A glycine, with no side chain to cover its backbone, lies in a β-strand of the target, a carboxypeptidase-like regulatory domain-containing protein from Gemmata sp. JC673. The starting minibinder, 72 residues long, laid one of its own strands alongside this glycine. Nothing was tested in the laboratory: the structures and all changes in binding were computed.

Target sequence: MRRYPGRRYSWSMLVGLCAVAGCAPDDVPIPITGAVTFDGQPVGEGVVQFVDEKTGRGAEVRLGADGRYSAELHKGTYNVLVSPPYIEENTGGLPSTKYKKVNNIPNKYHSTATSGLSATVGPDQKVHDFALQRSGPSAPTGPKS

Starting binder sequence: DDLRVAFNILRNNFGYRPYDVPYIRKRKGDTSILELYAKVKDKNGKKLDLYAVFDLKRKGDSRFFEQKLKPQ

The predicted pose of the binder on its target:
Amino acid sequence: MRRYPGRRYSWSMLVGLCAVAGCAPDDVPIPITGAVTFDGQPVGEGVVQFVDEKTGRGAEVRLGADGRYSAELHKGTYNVLVSPPYIEENTGGLPSTKYKKVNNIPNKYHSTATSGLSATVGPDQKVHDFALQRSGPSAPTGPKS
Amino acid sequence: DDLRVAFNILRNNFGYRPYDVPYIRKRKGDTSILELYAKVKDKNGKKLDLYAVFDLKRKGDSRFFEQKLKPQ
């Protein structure tokens, strides 16, 4: 049933502006959470980085001891990496890329080019878990049986 | 360290590897804005000059960023 315009002002106030300025602001950060595991166990030390290559937006967040993280990300699709903590080294003014050696974050996950991880962030997509798999050489396989 | 974050973004996500010491400044009036002038190699080894702007914000132990890259 029709209501006074003020009673639906979260939606109704935007109706008048939609004809001129656009219907909805899409450009606000969305809080997300998730967990990182390796062989079903929490990865309790490390960094998760999200990068949307189309917009240049992203986040770098530290994992808690329980393997969980929280971040705020604009709506979008992000390439994801998971890395160990960095080791500080001085290389003549250029940042070092050395990581702490760990057994629960295989090397493939240290770069978005090799990780195979992604996250699509939206109003209905606020939980993003990453189950890391043990790295091993995989022979090319035909159709799975 | 904001410079470390910026170089990690360039290297890990775009394949740009600096080969000389960059010129860096924080923007007056907004210290979350880092302007970077860097000589880099792309993933194919081709040298280029890069102007990059990073908006780096902190919340707790997390960093949020927006970046724009302009090859020169």

The binder's fourth strand paired with the target's backbone at Gly56, Gly58 (the glycine in question) and Glu60. Its first helix reached from target Gln49 and Thr112 across to Tyr86, Glu88 and Pro95. Each variant was made from the current lead, initially this starting design, and compared with it. All substitutions were in the binder.

The first variant combined Asn13 to Ser with Lys59 to Asn. Asn13, in the helix, had hydrogen-bonded to target Gln49 and Thr112 and rested against Val51, while Lys59, in the third strand, had formed a salt bridge with target Glu72. The pair was predicted to diminish binding and was discarded. No reliable bound structure emerged. Serine may be too short to reach the same partners, and asparagine lacks lysine's charge, so either change could have been responsible.

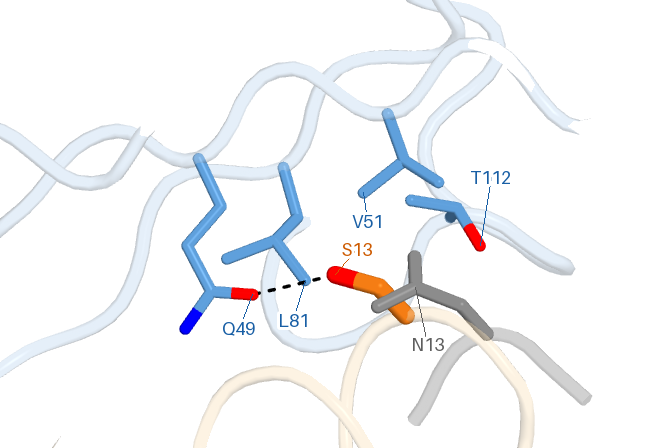
Asn13 to Ser near target Gln49, Val51, Leu81 and Thr112, with the old side chain gray, the new one orange and the target's residues blue. The close-ups each come from a single predicted structure, whose polar contacts are dashed; the text goes by what most predictions agree on, which may be fewer bonds.

Phe7 to His was tried with Asp61 to Ala. The helical Phe7 had lain against target Pro95, and Asp61, in a loop, had only grazed target Glu60 and Arg62. This variant was predicted to bind worse and was set aside. Its position on the target was uncertain. A more polar ring may suit the proline less well, although the alanine's effect could not be separated.

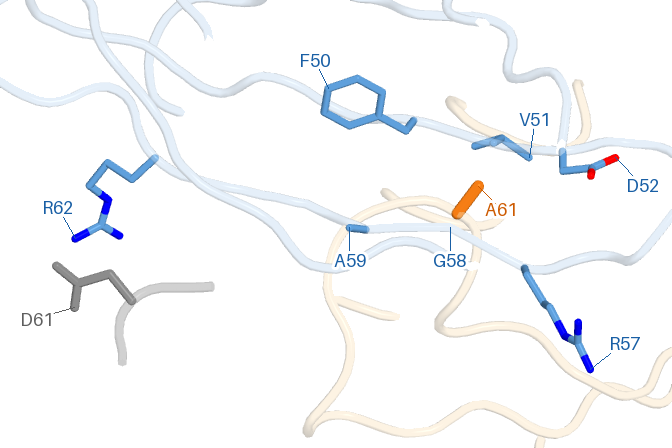
Asp61 to Ala, overlaid on the earlier design's pose, with target Arg57, Gly58, Ala59 and Arg62 among the residues drawn.

Arg63 to Tyr was made alone, at a strand position that had shared a backbone hydrogen bond with target Glu60. It was predicted to boost binding, and the variant became the current lead. Tyrosine kept that bond, and binder Asp61 now leaned on target Arg62. Since the ring itself gained no contact, the reason may be indirect: tyrosine favors β-structure and could have steadied the pairing strand.

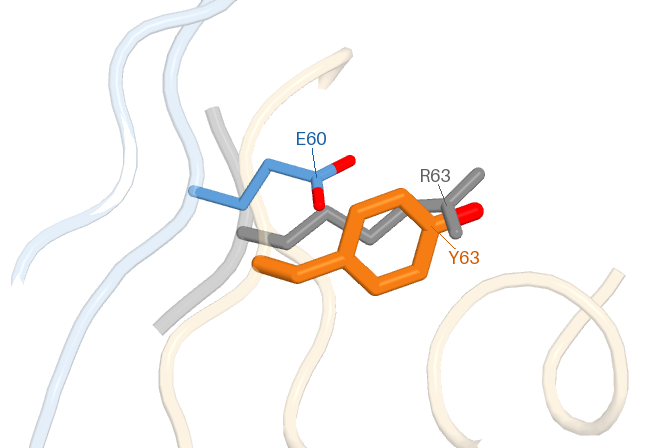
Arg63 to Tyr beside target Glu60.

Farther along that strand, Gln67 to Asp accompanied Lys70 to Thr. Gln67 had rested on target Gly56 and paired with its backbone, and Lys70 had hydrogen-bonded to the backbone of target Glu53. Together they were predicted to be very harmful, and neither was kept. The complex could not be modelled with confidence. Aspartate is a poor strand former and might be repelled by Glu53, while threonine lacks lysine's reach.

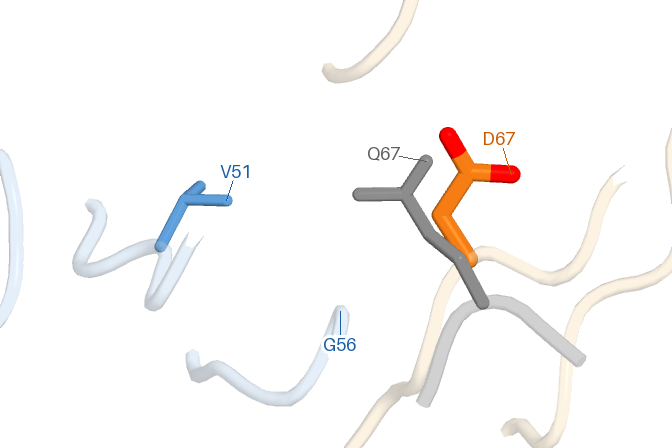
Gln67 to Asp, superimposed on the earlier design's pose, near target Val51 and Gly56.

Another variant joined Arg17 to Tyr with Phe65 to Leu. Arg17, in a loop, had no lasting contact, whereas Phe65 had covered target Gln49, Val51, Arg57, Gly58 and Ala59 and paired with the Gly58 backbone. Binding was predicted to diminish sharply, so the current lead stood. No dependable binding arrangement was found. A glycine leaves room on a sheet for a flat ring, which branched leucine probably fills poorly.

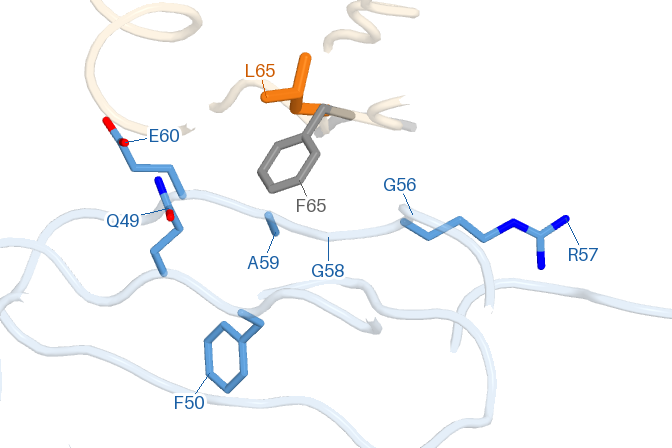
Phe65 to Leu, placed on the earlier design's pose, with target Gln49 and Gly56 through Glu60 among the residues drawn.

Phe65 to Leu, at that same ring over target Gly58, was also paired with Asp1 to Glu, at a terminal residue with no steady partner. This variant too was predicted to bind far worse and was dropped. Again the binder could not be placed reliably. With so mild an accompanying change, the shared leucine was the likelier cause.

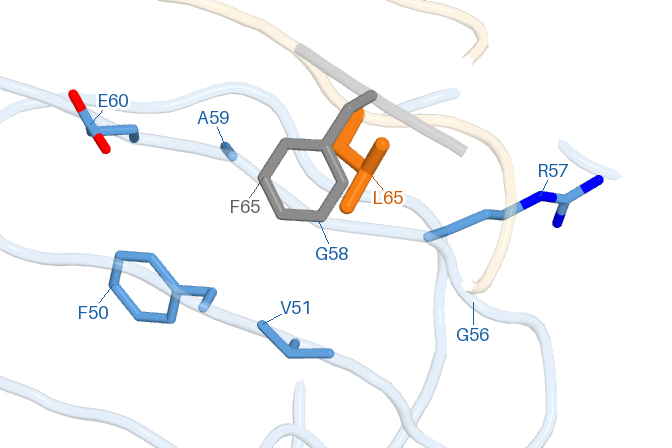
Phe65 to Leu, laid over the earlier design's pose, near target Phe50, Val51 and Gly56 through Glu60.

Ile9 to Val came with Gln67 to Tyr. Ile9, in the helix, had brushed target Gln49, and Gln67 had lain on and paired with target Gly56. The combination was predicted to be helpful, and both substitutions entered the current lead. Valine remained marginal, while tyrosine kept the Gly56 contacts and extended to Val51. Elsewhere, binder Pro18 met target Leu94, but Val21 left target Gly93 and Phe65 left target Gln49. Unlike aspartate, tyrosine suits a strand and can cover a glycine, a plausible explanation although it was not tested alone.

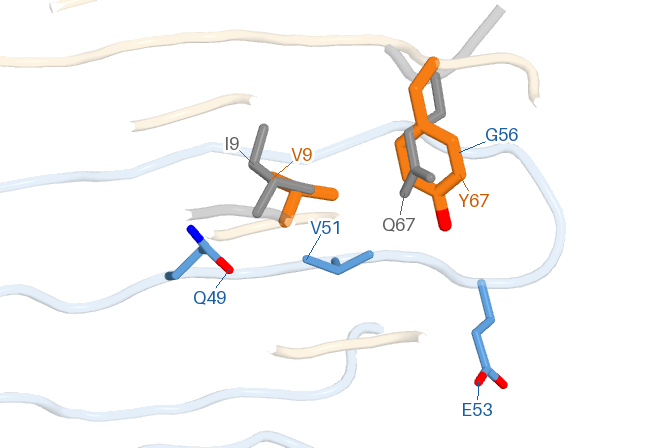
Gln67 to Tyr and Ile9 to Val, with target Gln49, Val51, Glu53 and Gly56.

Phe64 to Asn replaced a strand residue whose ring had rested on target Ala59 and Glu72. The substitution was predicted to be harmless but offered no advantage, and it was not retained. Asparagine hydrogen-bonded to the Glu72 backbone, binder Asp61 paired with the backbone of target Arg62, and Phe65 regained target Gln49. These gains may have offset the lost ring.

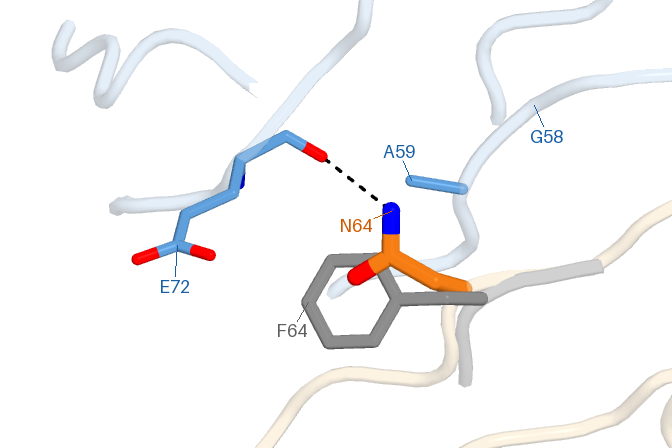
Phe64 to Asn near target Gly58, Ala59 and Glu72.

Asn8 to Val was combined with Phe65 to Arg. The helical Asn8 had touched and hydrogen-bonded to target Tyr86, and Phe65 had spanned target Val51 and Arg57 through Ala59. The model predicted much worse binding, and the variant was rejected. It gave no trustworthy complex. Arginine would put a positive charge on a largely nonpolar patch beside Arg57, and valine could not make asparagine's side-chain hydrogen bond.

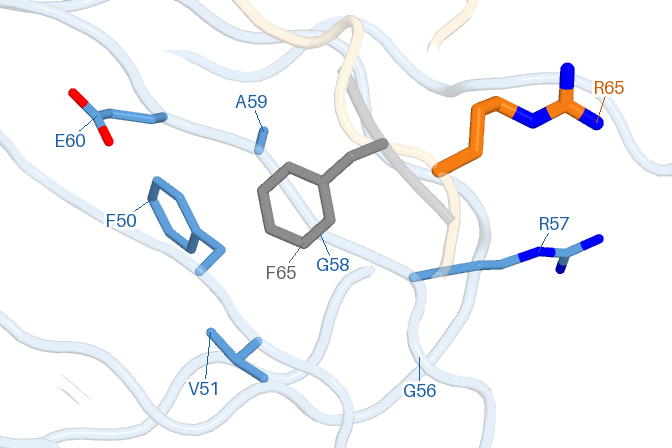
Phe65 to Arg near target Phe50, Val51 and Gly56 through Glu60.

Ser62 to Lys and Phe64 to Ser both fell in the pairing strand. Ser62 had skimmed target Glu60 and Val61, and Phe64 had lain on target Ala59 and Glu72. Predicted binding was essentially unchanged, as was the current lead. Lysine settled against Val61 and hydrogen-bonded to target Ser70, including its backbone, while the new serine only just reached Gly58 and Ala59. Gain and loss may have cancelled, or position 64 may simply tolerate small residues.

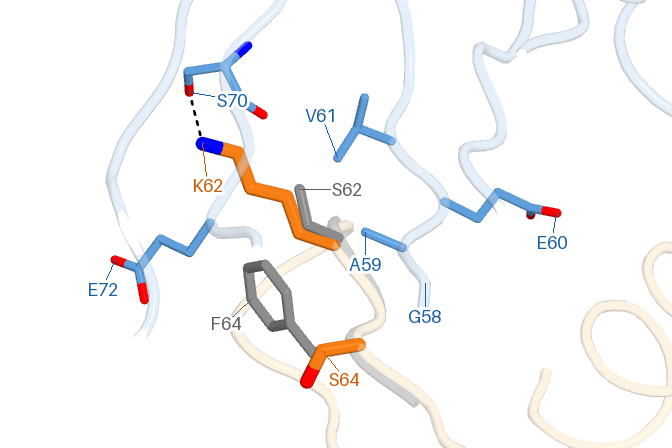
Ser62 to Lys and Phe64 to Ser, with target Gly58 through Val61, Ser70 and Glu72.

Asp1 to Ser was then paired with Phe64 to Tyr, altering the unengaged terminus and the ring on target Ala59 and Glu72. This variant was predicted to bind better and became the current lead. Ser1 found no steady partner, whereas Tyr64 preserved the ring's contacts and added a hydrogen bond to the Glu72 backbone. Binder Asn12 and Asn13 also engaged target Thr112 more fully. Tyrosine seemed to unite what phenylalanine and asparagine had offered separately, though removing the terminal aspartate may have contributed.

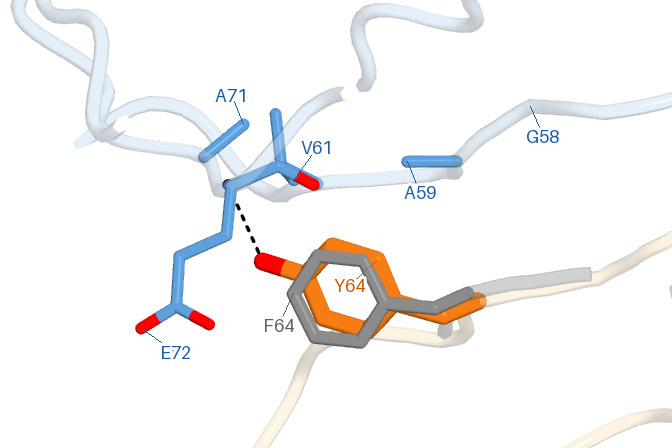
Phe64 to Tyr among target Gly58, Ala59, Val61, Ala71 and Glu72.

Asn13 to Asp was tested with Asp61 to Asn. Asn13 had hydrogen-bonded to target Gln49 and Thr112 and pressed against Val51 and Thr112, while Asp61 had leaned on target Arg62. The exchange was predicted to diminish binding greatly and was abandoned. Asp13 kept only the Val51 contact, and Asn61 paired with the Arg62 backbone. Binder Asn12 gained a hydrogen bond to target Tyr99 but lost its bonding to Thr112, and Pro18 left target Leu94. Aspartate's side chain cannot donate a hydrogen bond and is costly to bury, which probably disrupted this polar network.

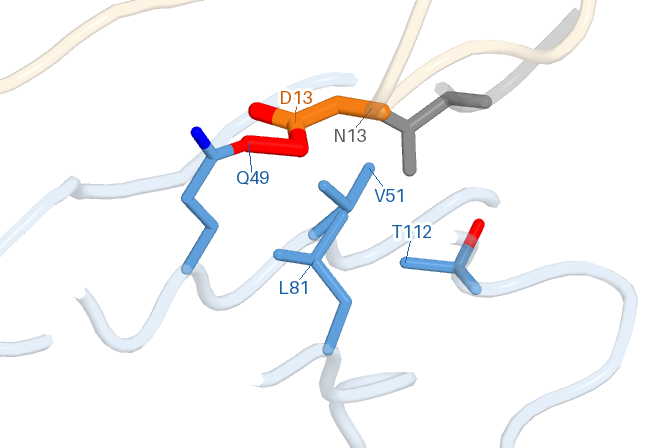
Asn13 to Asp near target Gln49, Val51, Leu81 and Thr112.

Pro18 to Val and Asp61 to Gln changed loop residues that had touched target Leu94 and Arg62, respectively. They were predicted to be neutral overall and were not carried forward. Valine lost Leu94, and glutamine stayed on Arg62. Binder Arg4 reached target Pro95 and Arg11 bonded to the backbone of target Thr97, while Ser62 slipped off target Val61. Neither the Leu94 contact nor a negative charge at position 61 appeared essential.

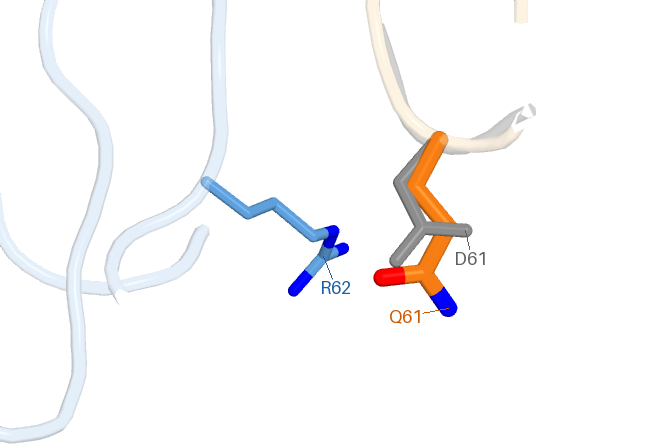
Asp61 to Gln beside target Arg62.

Phe7 to Ala, together with Phe65 to Arg, replaced the rings lying on target Pro95 and over target Gly58. The pair was predicted to be severely harmful, and the current lead was kept. No credible bound structure resulted. Both parts of the interface had presumably lost nonpolar cover, so the damage could not be assigned to one position.

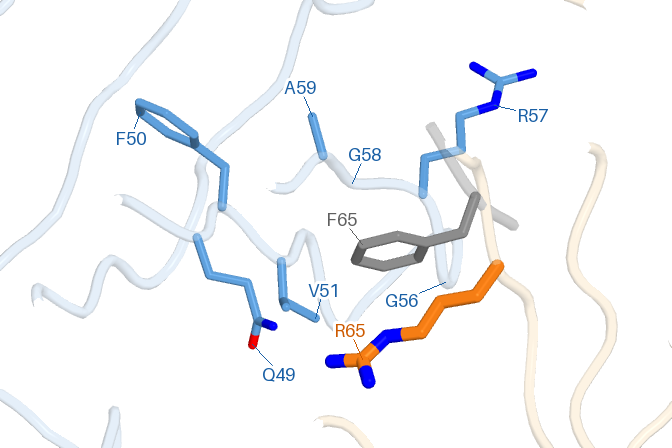
Phe65 to Arg, set onto the earlier design's pose, near target Gln49 through Val51 and Gly56 through Ala59.

Within the helix, Arg4 to Tyr accompanied Phe14 to Lys. In the current lead, Arg4 had rested on target Tyr86 and formed a salt bridge with Glu60, while Phe14 had no persistent contact. The substitutions were predicted to boost binding, and both were adopted. Tyr4 lay against target Glu88, Glu89, Pro95 and Ser96 and hydrogen-bonded to the Glu89 backbone. Lys14 remained free, binder Arg11 came off target Thr97, and Tyr67 came off target Val51. A broad ring may fit this surface better than a flexible arginine whose partners varied between designs.

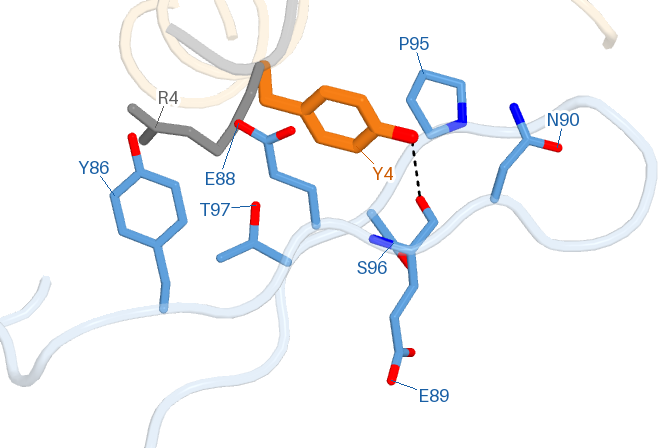
Arg4 to Tyr near target Tyr86, Glu88 through Asn90 and Pro95 through Thr97.

Ile24 to Tyr and Leu69 to Val altered the first and fourth strands, at positions without steady target contact. The variant was predicted to bind worse and was not pursued. Neither new residue engaged the target, and hydrogen bonds actually appeared from binder Arg11, Asn12 and Lys70 to target Thr97, Tyr99 and Glu53, respectively. The contacts did not explain the result, which may reflect a disturbance of the binder's own fold.

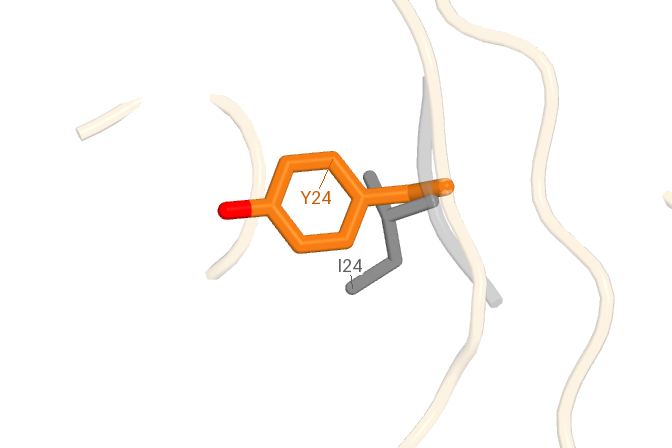
Ile24 to Tyr, with no target residue near enough to be drawn.

Tyr4 to Arg was combined with Arg17 to Tyr. Tyr4 had covered target Glu88, Glu89, Pro95 and Ser96 and bonded to the Glu89 backbone, while Arg17 had no stable partner. Predicted binding diminished, and the current lead was retained. Arg4 touched Tyr86 and Pro95 and formed a salt bridge with Glu88, and Tyr17 stayed unengaged. Binder Ser1, Arg11 and Val21 lost interactions with target Glu88, Tyr99 and Gly93, respectively, although Asn12 bonded to Tyr99. This supported a preference for tyrosine at position 4, without excluding an effect of Tyr17.

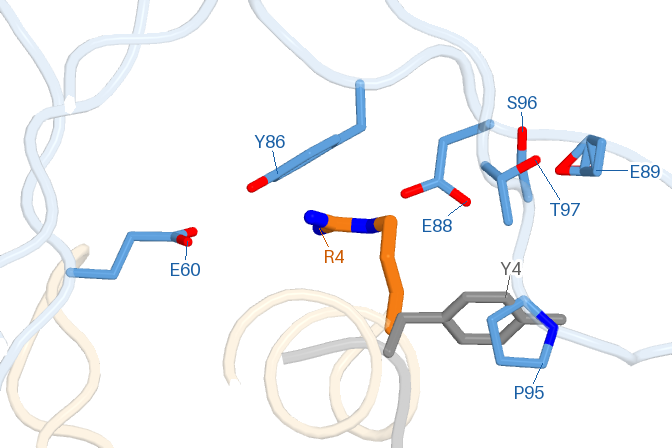
Tyr4 to Arg near target Glu60, Tyr86, Glu88, Glu89 and Pro95 through Thr97.

The best design overall was therefore the lead that acquired Arg4 to Tyr and Phe14 to Lys, having inherited Asp1 to Ser, Ile9 to Val, Arg63 to Tyr, Phe64 to Tyr and Gln67 to Tyr. It was predicted to bind far better than the starting design, and its interface was modelled with confidence.

Final binder sequence: SDLYVAFNVLRNNKGYRPYDVPYIRKRKGDTSILELYAKVKDKNGKKLDLYAVFDLKRKGDSYYFEYKLKPQ

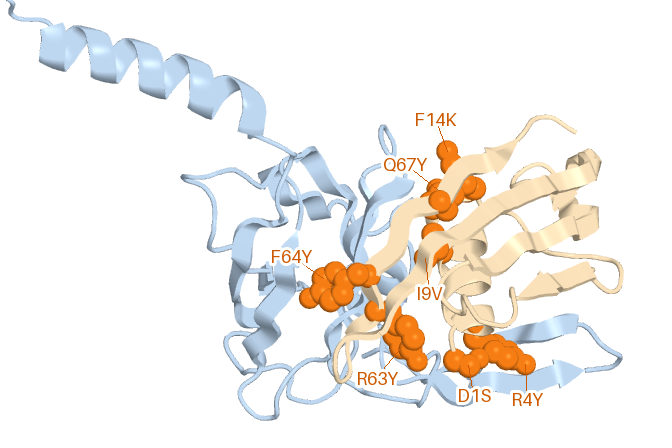
The whole final complex, with the target pale blue, the binder pale orange and side chains that differ from the start as orange spheres.

For this target, the predictions favor an aromatic-rich binder strand paired with target Gly56 through Glu60. They point to phenylalanine at binder position 65 over Gly58, and to tyrosines at 63, 64 and 67, although only Tyr63 was introduced alone and position 64 also tolerated small polar residues. Beside these, binder Glu66 and Lys59 supply salt bridges to target Arg57 and Glu72. In the helix, the predictions favor tyrosine at 4 against target Glu88, Glu89 and Pro95, phenylalanine at 7 on Pro95, and a neutral amide at 13 between target Gln49 and Thr112, with binder Asn12 bonded to target Ser111 and Thr112.

On the evidence of paired substitutions, the predictions weigh most heavily against leucine or arginine at 65 and aspartate at 13 or 67. They also discourage serine at 13, histidine or alanine at 7, and any assumption that a position away from the interface can be changed freely.